# Shaping a minibinder for a nucleotidyl transferase domain protein

The target is a polymerase nucleotidyl transferase domain-containing protein, and its partner here is a helical minibinder of 90 residues.

Target sequence: MGIRDKKMGTKLGFITPTLMQVFEFFLEDSRKEYHEREVVRRTGVSKGSANKILKLLTSLGFLTREEKGRLAIYRLNQKEATVKQFKILINTFELKPLTDKLKDISRRVVLFGSCAQGTDTKESDIDILVVTDEKEPTGEIISEFNRKSERKVAPITVDMNEYIKLKREDKPLYENIERGITLWEAE

Starting binder: SELERAMDEVEARLEEAEKDPSNRAFVEFLFRGIANLRASLAAAEGDPEEVERLEGQAEFWLGVAEYLLDNFLTPEGRRRHRRRARRARR

This is the structural model for those sequences.
């Protein structure tokens, strides 16, 4: 729930639930272009709000705007470094319910691959490594999460010995995981 | 500057939030975002249009960071959020 309290400690009075709803809409499907009417239809925000928000996000460099005839077309500016950072933040926040359940039975949970680099698309799987001695319960938790999610978590579930061996046995995978984001780590 | 002071203030709050291990990924990432924006602003010195653009992005990043701190990343923020969810803040 995006809640906006007057004087709630933000110096930027423009961060609102509807602003974030529109921004996240573009972050979820970063390759598509939308006319303002399509944004209104797909997000449900009012036409006036959508117009203001699209102009603001464009002025910040988060969207690009192109006129094709009488239509203004908006697209996520994926070349902007801050946009990649927001994609990663949203990805980690989306995984918090899963991470919270896994922390009780795992030594380490790492987000890696495109979602950890901010280069993911709507078709991208969510790659995680889980280091655990409890593989069957881990699988059940991930399966439950996947039933509710549009994007599927693709786990690599290993015990500590198997994880240590990855450096020798699959160095590219090991390095990709080590460039990832540790979502949970015991001790 | 006012922006630099705001960045310092948010970083101090992030340091406190980091004491809770469940916040670690969010705090580390928010720190990284601030560090990246500082580096970009320094590199943009002498280009007023680029500086203005990056300052807007930094303000947006800080606004999101403050929102998360106020509502999700501190014990006080979590208590405040729960009270609002039950009663609707006036």
């Amino acid at each position: 729930m995006g809640i906006r309290d007057k004087k709630m400690g933000t110096k930027l009075g423009f961060i609102t639930p509807t602003l974030m709803q529109v921004f996240e809409f573009f972050l979820e499907d970063s390759r598509k272009e939308y006319h303002e009417r399509e944004v209104v239809r797909r997000t449900g925000v009012s036409k006036g709000s959508a117009n203001k928000i699209l102009k603001l996000l464009t002025s910040l460099g988060f969207l690009t705007r192109e006129e094709k005839g009488r239509l203004a077309i908006y697209r996520l500016n994926q070349k902007e470094a801050t946009v990649k950072q927001f994609k990663i933040l949203i990805n980690t926040f989306e995984l918090k319910p899963l991470t919270d359940k896994l922390k009780d039975i795992s030594r380490r949970v790492v987000l890696f691959g495109s979602c950890a680099q901010g280069t993911d698309t709507k078709e991208s799987d969510i790659d995680i490594l889980v280091v655990t001695d409890e593989k069957e319960p881990t699988g059940e938790i991930i399966s439950e999460f996947n039933r509710k999610s549009e994007r599927k978590v693709a786990p690599i579930t290993v015990d500590m010995n198997e994880y240590i061996k990855l450096k020798r046995e699959d160095k590219p995978l090991y390095e990709n995981i080590e460039r990832g984001i540790t979502l949970w780590e015991a001790e | 500057s006012e922006l630099e002071r705001a960045m310092d203030e948010v970083e101090a709050r992030l340091e406190e939030a980091e004491k809770d291990p469940s916040n670690r990924a969010f705090v580390e990432f928010l720190f990284r975002g601030i560090a990246n924006l500082r580096a970009s602003l320094a590199a943009a010195e002498g280009d007023p249009e680029e500086v203005e653009r990056l300052e807007g992005q930094a303000e947006f990043w800080l606004g999101v960071a403050e929102y998360l701190l106020d509502n999700f990343l501190t014990p006080e923020g979590r208590r405040r959020h729960r009270r609002r969810a039950r009663r609707a803040r006036r």

The site is mostly helical. Target residues F86, I88, L89 and F93 form a hydrophobic stretch, with polar Q85 and T92 among them. The target's I15, L60 and F62 extend the nonpolar surface, while its E80 and T82 offer partners for polar side chains. The binder meets this site with its second and third helices.

All the structures and outcomes described here are computed predictions, and none has been measured in an experiment. Each candidate makes one swap in the running best, which at first is the starting binder.

## 1. E9Q

The swap E9Q, in the binder's first helix, leaves predicted binding essentially unchanged. E9 has no consistent contact with the target, and the glutamine only grazes target K11. Removing a negative charge so far toward the edge of the interface seems to matter little. The starting binder remains the running best.

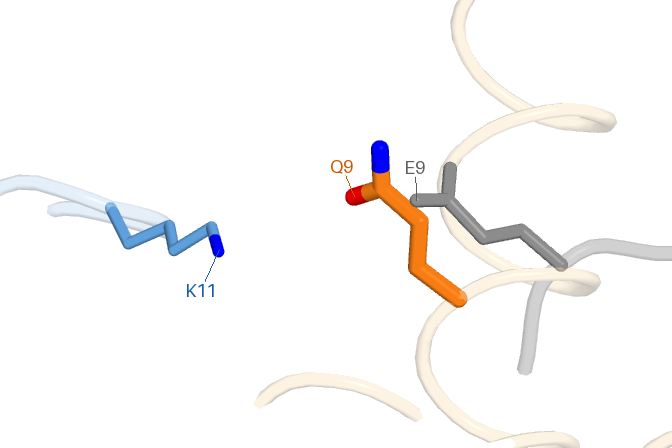
E9Q beside target K11, with the old side chain in gray, the new one in orange and the target's residues in blue. Throughout, dashed lines are the polar contacts of just the one model drawn; a bond that most other predictions lack is treated as absent in the text.

## 2. Q57M

With Q57M, in the third helix, predicted binding is much weaker. Binder Q57 hydrogen bonds to target E80, T82 and the backbone of L60, and rests against target F62 and E80. The methionine variant cannot be placed on the target with confidence.

Methionine is roughly as long as glutamine but lacks its amide, which can both donate and accept hydrogen bonds. Losing that network is the likely cause, and Q57 stays.

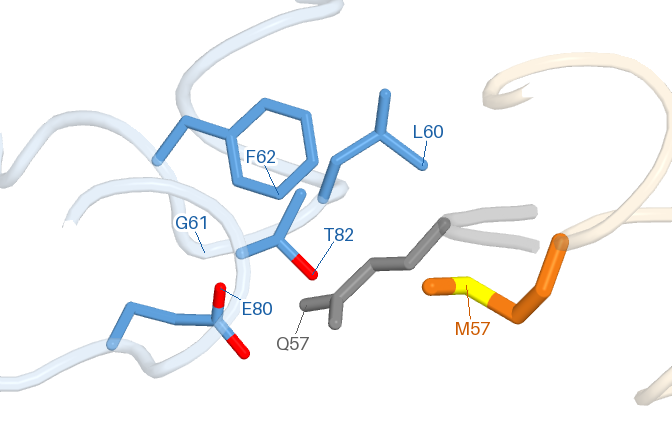
Q57M with target L60, G61, F62, E80 and T82.

## 3. F60V

This candidate carries F60V, also in the third helix, and its predicted binding is greatly improved. The binder's phenylalanine touches target F14, I15, L19, F23, L60, F62 and F86. Valine keeps just I15, F23, F62 and F86, but the binder settles into a different position. Its F26 and W61 now reach target L89, and its S22 meets target K103.

The ring may be too bulky for this spot, so that a compact hydrophobic side chain lets the rest of the binder sit better. A long list of contacts at one residue does not guarantee a good overall fit. The F60V candidate becomes the running best.

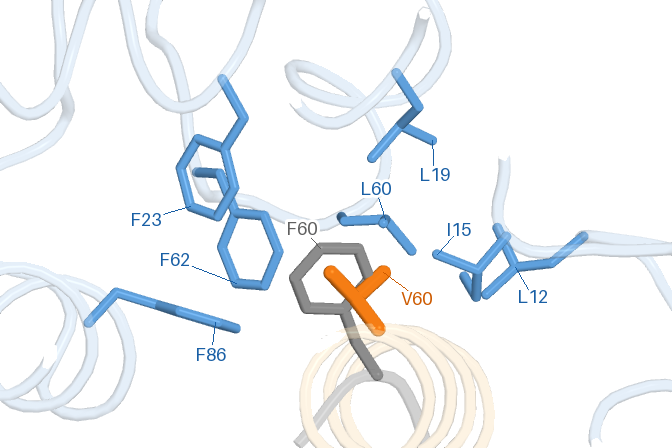
F60V among target I15, L19, F23, L60, F62 and F86.

## 4. R53H

R53H, earlier in the third helix, sharply reduces predicted binding. Binder R53 forms a salt bridge with target E80, and with histidine there no reliable arrangement of the complex emerges. Histidine is shorter and mostly uncharged at neutral pH, so it probably cannot stand in as the glutamate's partner. The swap is dropped.

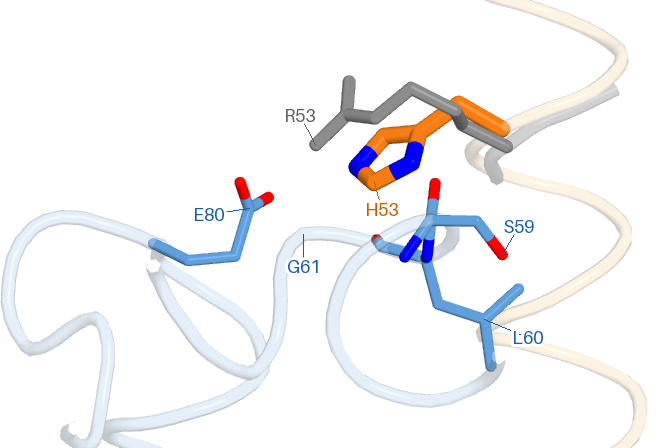
R53H laid onto the earlier design's pose, near target S59, L60, G61 and E80.

## 5. R53S

Serine takes the same position in R53S, and predicted binding is far weaker than for the running best. The way this variant docks is uncertain, so its contacts cannot be read. Serine can hydrogen bond, but it has neither the charge nor the reach that arginine brings to target E80. Polarity alone appears to be insufficient, and R53 is kept.

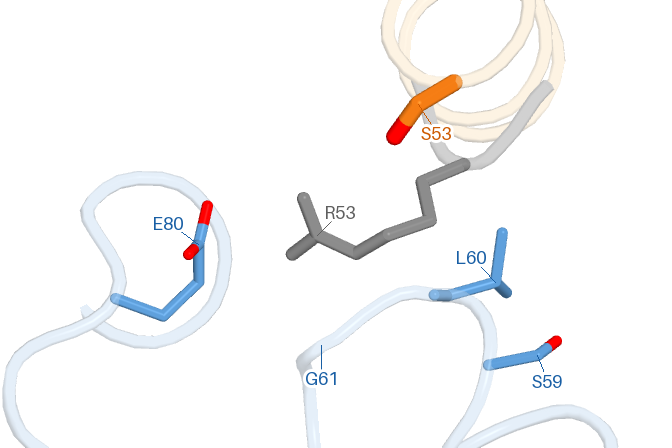
R53S with target S59, L60, G61 and E80.

## 6. L68V

Predicted binding is reduced by L68V, farther along the third helix. In the running best, binder L68 lies against target L89 and F93. Valine, one carbon smaller, holds no lasting contact with the target. The binder also moves, separating its S22 from target K103 and its W61 from target L89.

Valine is still hydrophobic, but its shape seems a poorer match for this patch. L68 stays.

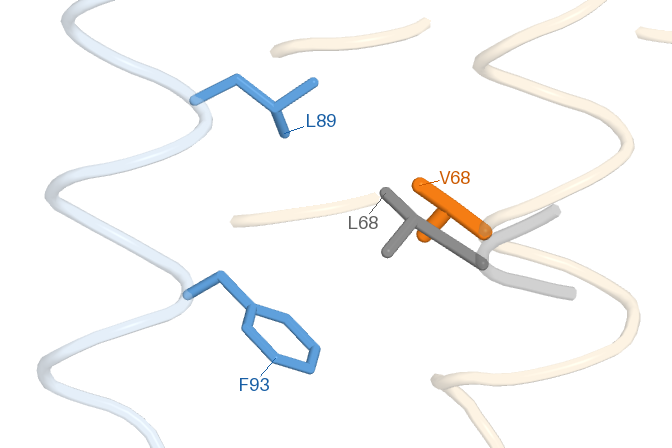
L68V beside target L89 and F93.

## 7. E59G

After E59G, in the third helix, predicted binding is about the same. Binder E59 only brushes target T10, L12 and I15, and glycine remains in slight contact with L12 and I15. The binder shifts and its S22 loses target K103, at no evident net cost. The glutamate apparently contributes little, and with nothing gained, the running best does not change.

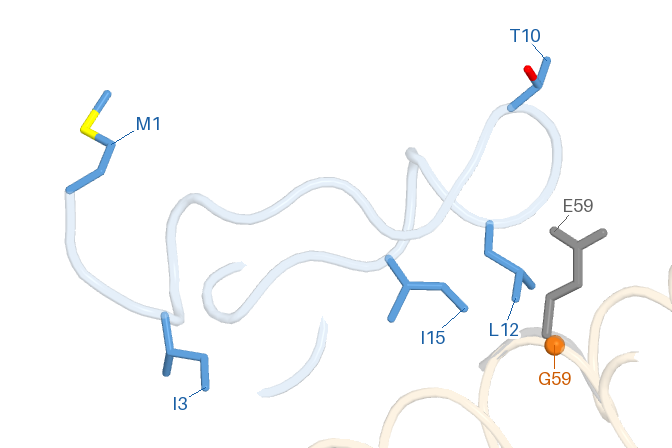
E59G with target M1, I3, T10, L12 and I15.

## 8. L68I

L68I exchanges leucine for its isomer, and predicted binding is weaker. Isoleucine still touches target L89 and F93, although the binder moves and its S22 parts from target K103. That same loss accompanies the neutral E59G, so the contacts do not really explain this result.

One possibility is that isoleucine, which like valine branches next to the backbone, fits the helix and the patch less well than leucine. The swap is not kept.

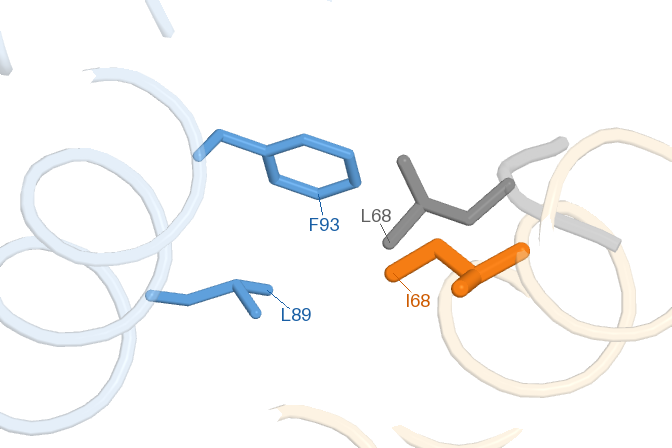
L68I next to target L89 and F93.

## 9. R53W

With tryptophan in place of arginine, R53W, predicted binding is greatly reduced. The running best has its salt bridge to target E80, whereas this variant finds no trustworthy placement. Histidine, serine and tryptophan differ widely in size, yet all lack arginine's dependable positive charge on a flexible chain, which suggests that this is what the position needs. R53 remains.

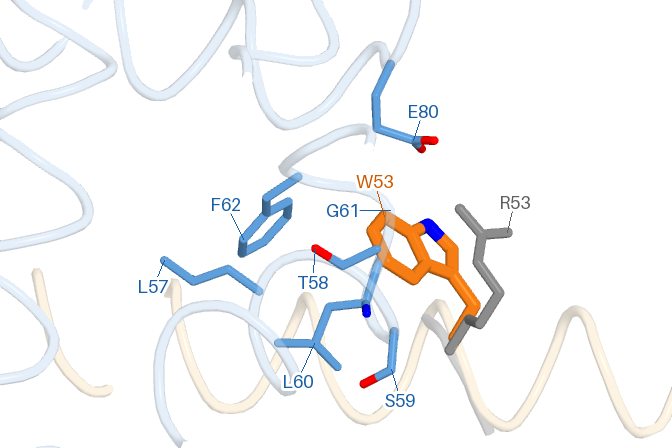
R53W laid onto the earlier design's pose, with target residues L57 through F62 and E80.

## 10. W61T

The third-helix swap W61T makes predicted binding much weaker. Binder W61 spreads its ring across target Q85, F86 and L89, in the middle of the site. With threonine, the binder's position on the target becomes doubtful. A small, partly polar side chain probably cannot replace that broad surface, so W61 is retained. Shrinking an aromatic residue has opposite effects at neighboring binder positions 60 and 61.

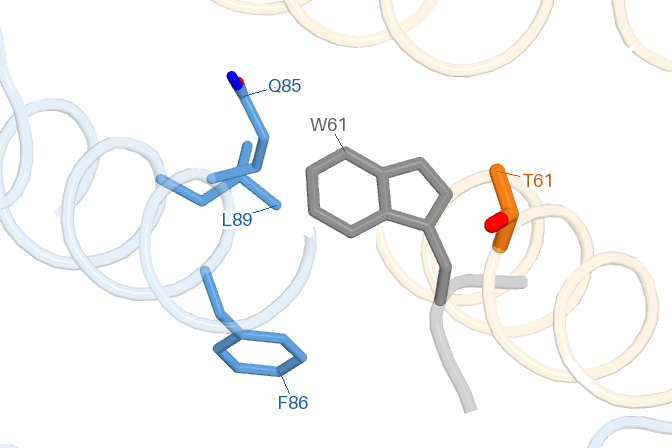
W61T with target Q85, F86 and L89.

## 11. G56M

G56M adds a long side chain to the third helix, and predicted binding is strongly reduced. Binder G56 makes only glancing contact with target L60, while methionine presses against it. The binder shifts, and its S22 comes away from target K103.

The new hydrophobic contact looks helpful in isolation. However, position 56 lies on the same side of the helix as binder R53 and Q57, and bulk here may hinder their close approach to the target. The glycine stays.

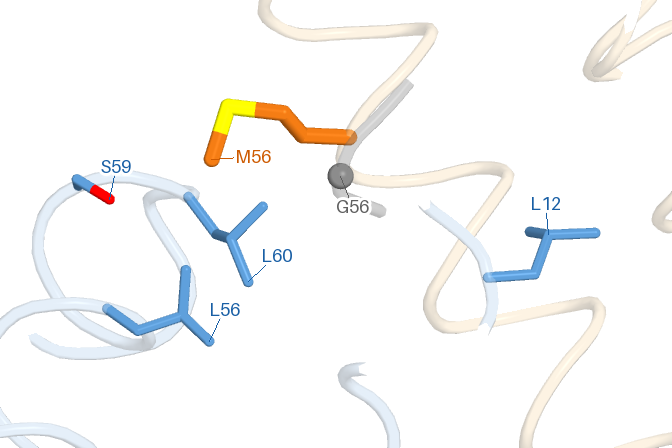
G56M near target L12, L56, S59 and L60.

## 12. L68G

Removing the side chain altogether with L68G gives weaker predicted binding. Where leucine covers target L89 and F93, glycine scarcely reaches F93. As the binder repositions, its L30 meets target F93, its V64 meets target L89, and its R78 forms a salt bridge with target D100. Meanwhile binder F26 loses target L89, and binder F29 and W61 lose target Q85.

The new contacts evidently do not compensate, and glycine may also loosen the helix. All the swaps at this position are consistent with a preference for leucine's shape and helix-forming tendency, and L68 is carried forward.

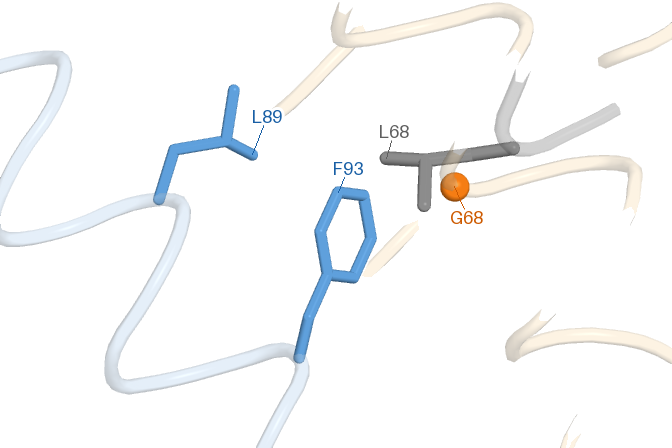
L68G alongside target L89 and F93.

## 13. F26V

In the second helix, F26V improves predicted binding. Binder F26 contacts target L89, T92 and F93, and valine holds on to T92 and F93. The binder adjusts its position, and its S22 no longer meets target K103.

No added contact accounts for the gain. As with F60V, a smaller nonpolar side chain may let the helices rest more comfortably on the target. This candidate, carrying F60V and F26V, is the new running best.

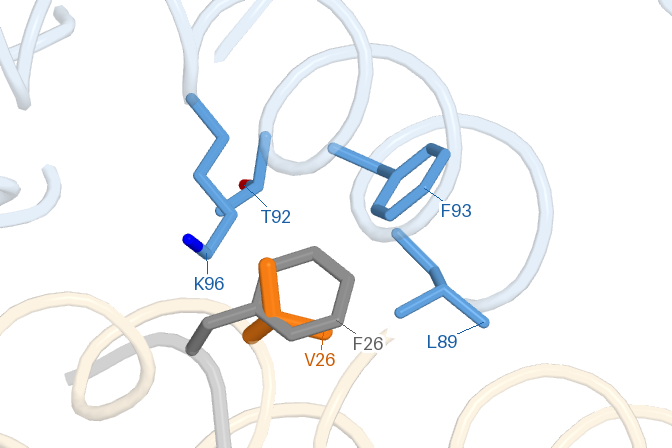
F26V with target L89, T92, F93 and K96.

## 14. Q57M

Q57M is now made alongside both valines, and predicted binding is again far weaker. In the running best, binder Q57 lies against target L60 and F62 and still hydrogen bonds to target E80, T82 and the L60 backbone. Methinine once more yields no dependable model of the complex. The same result in two backgrounds strengthens the case that these hydrogen bonds anchor the binder, and Q57 stays.

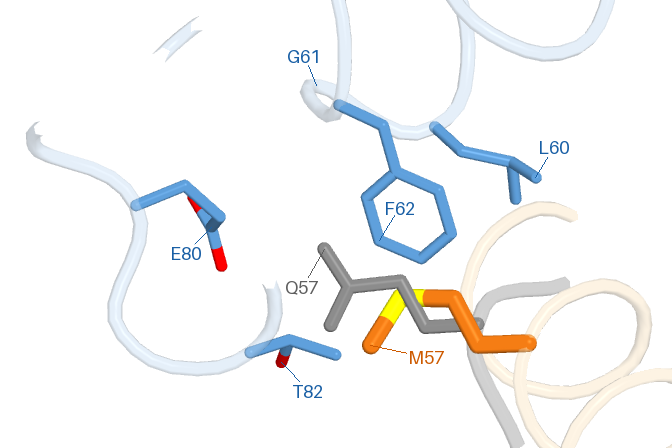
Q57M amid target L60, G61, F62, E80 and T82.

## 15. F29Q

F29Q puts a polar residue in the second helix, and predicted binding is stronger. Binder F29 rests on target I88 and L89. Glutamine preserves those contacts, reaches target T92 and adds a hydrogen bond to target Q85. Elsewhere, binder R32 comes to lie against Q85, while a salt bridge between binder E66 and target R4 is lost.

Glutamine plausibly suits this mixed surface because its methylene groups can meet the hydrophobic residues while its amide pairs with a polar neighbor. The swap joins the running best.

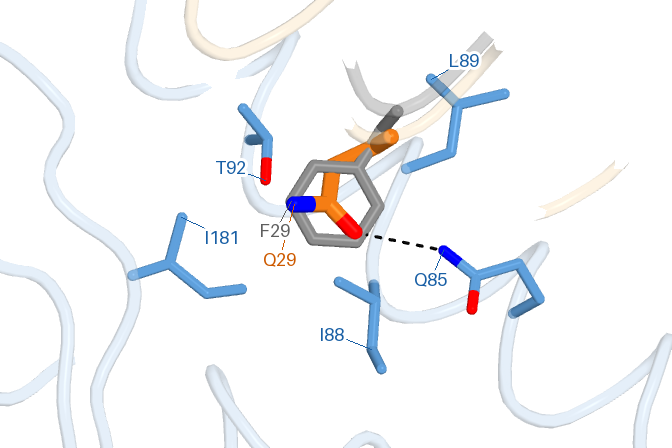
F29Q with target Q85, I88, L89, T92 and I181.

## What this target wants from a binder

The best design overall combines F60V, F26V and F29Q, and its predicted binding is far stronger than the starting binder's. Its interface is modelled with confidence.

Final binder: SELERAMDEVEARLEEAEKDPSNRAVVEQLFRGIANLRASLAAAEGDPEEVERLEGQAEVWLGVAEYLLDNFLTPEGRRRHRRRARRARR

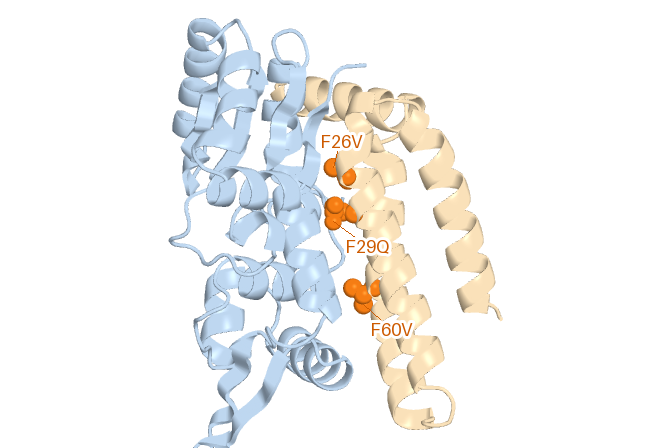
The whole final complex, with the target in pale blue, the binder in pale orange and the side chains changed by F26V, F29Q and F60V as orange spheres.

The predictions favor a polar anchor on the binder's third helix: arginine at 53 to pair with target E80, and glutamine at 57 to hydrogen bond with target E80, T82 and the L60 backbone. Beyond it they favor hydrophobic coverage, with a broad tryptophan at 61 over target Q85, F86 and L89, and leucine at 68 against target L89 and F93.

At binder positions 26 and 60, compact valine is preferred to phenylalanine. At 29, glutamine is preferred, offering both packing and a hydrogen bond to target Q85. Binder A25, L30, R32, V64, Y67 and F72 complete the modelled interface, though no candidate tests them, and the swaps tried at 9 and 59 make little difference.

The predictions argue against removing the binder's charge at 53 or its amide at 57, cutting W61 down to threonine, replacing G56 with bulky methionine, or trading L68 for glycine or a side chain branched near the backbone. They favor keeping the polar anchor intact and sizing each hydrophobic side chain to the space it occupies.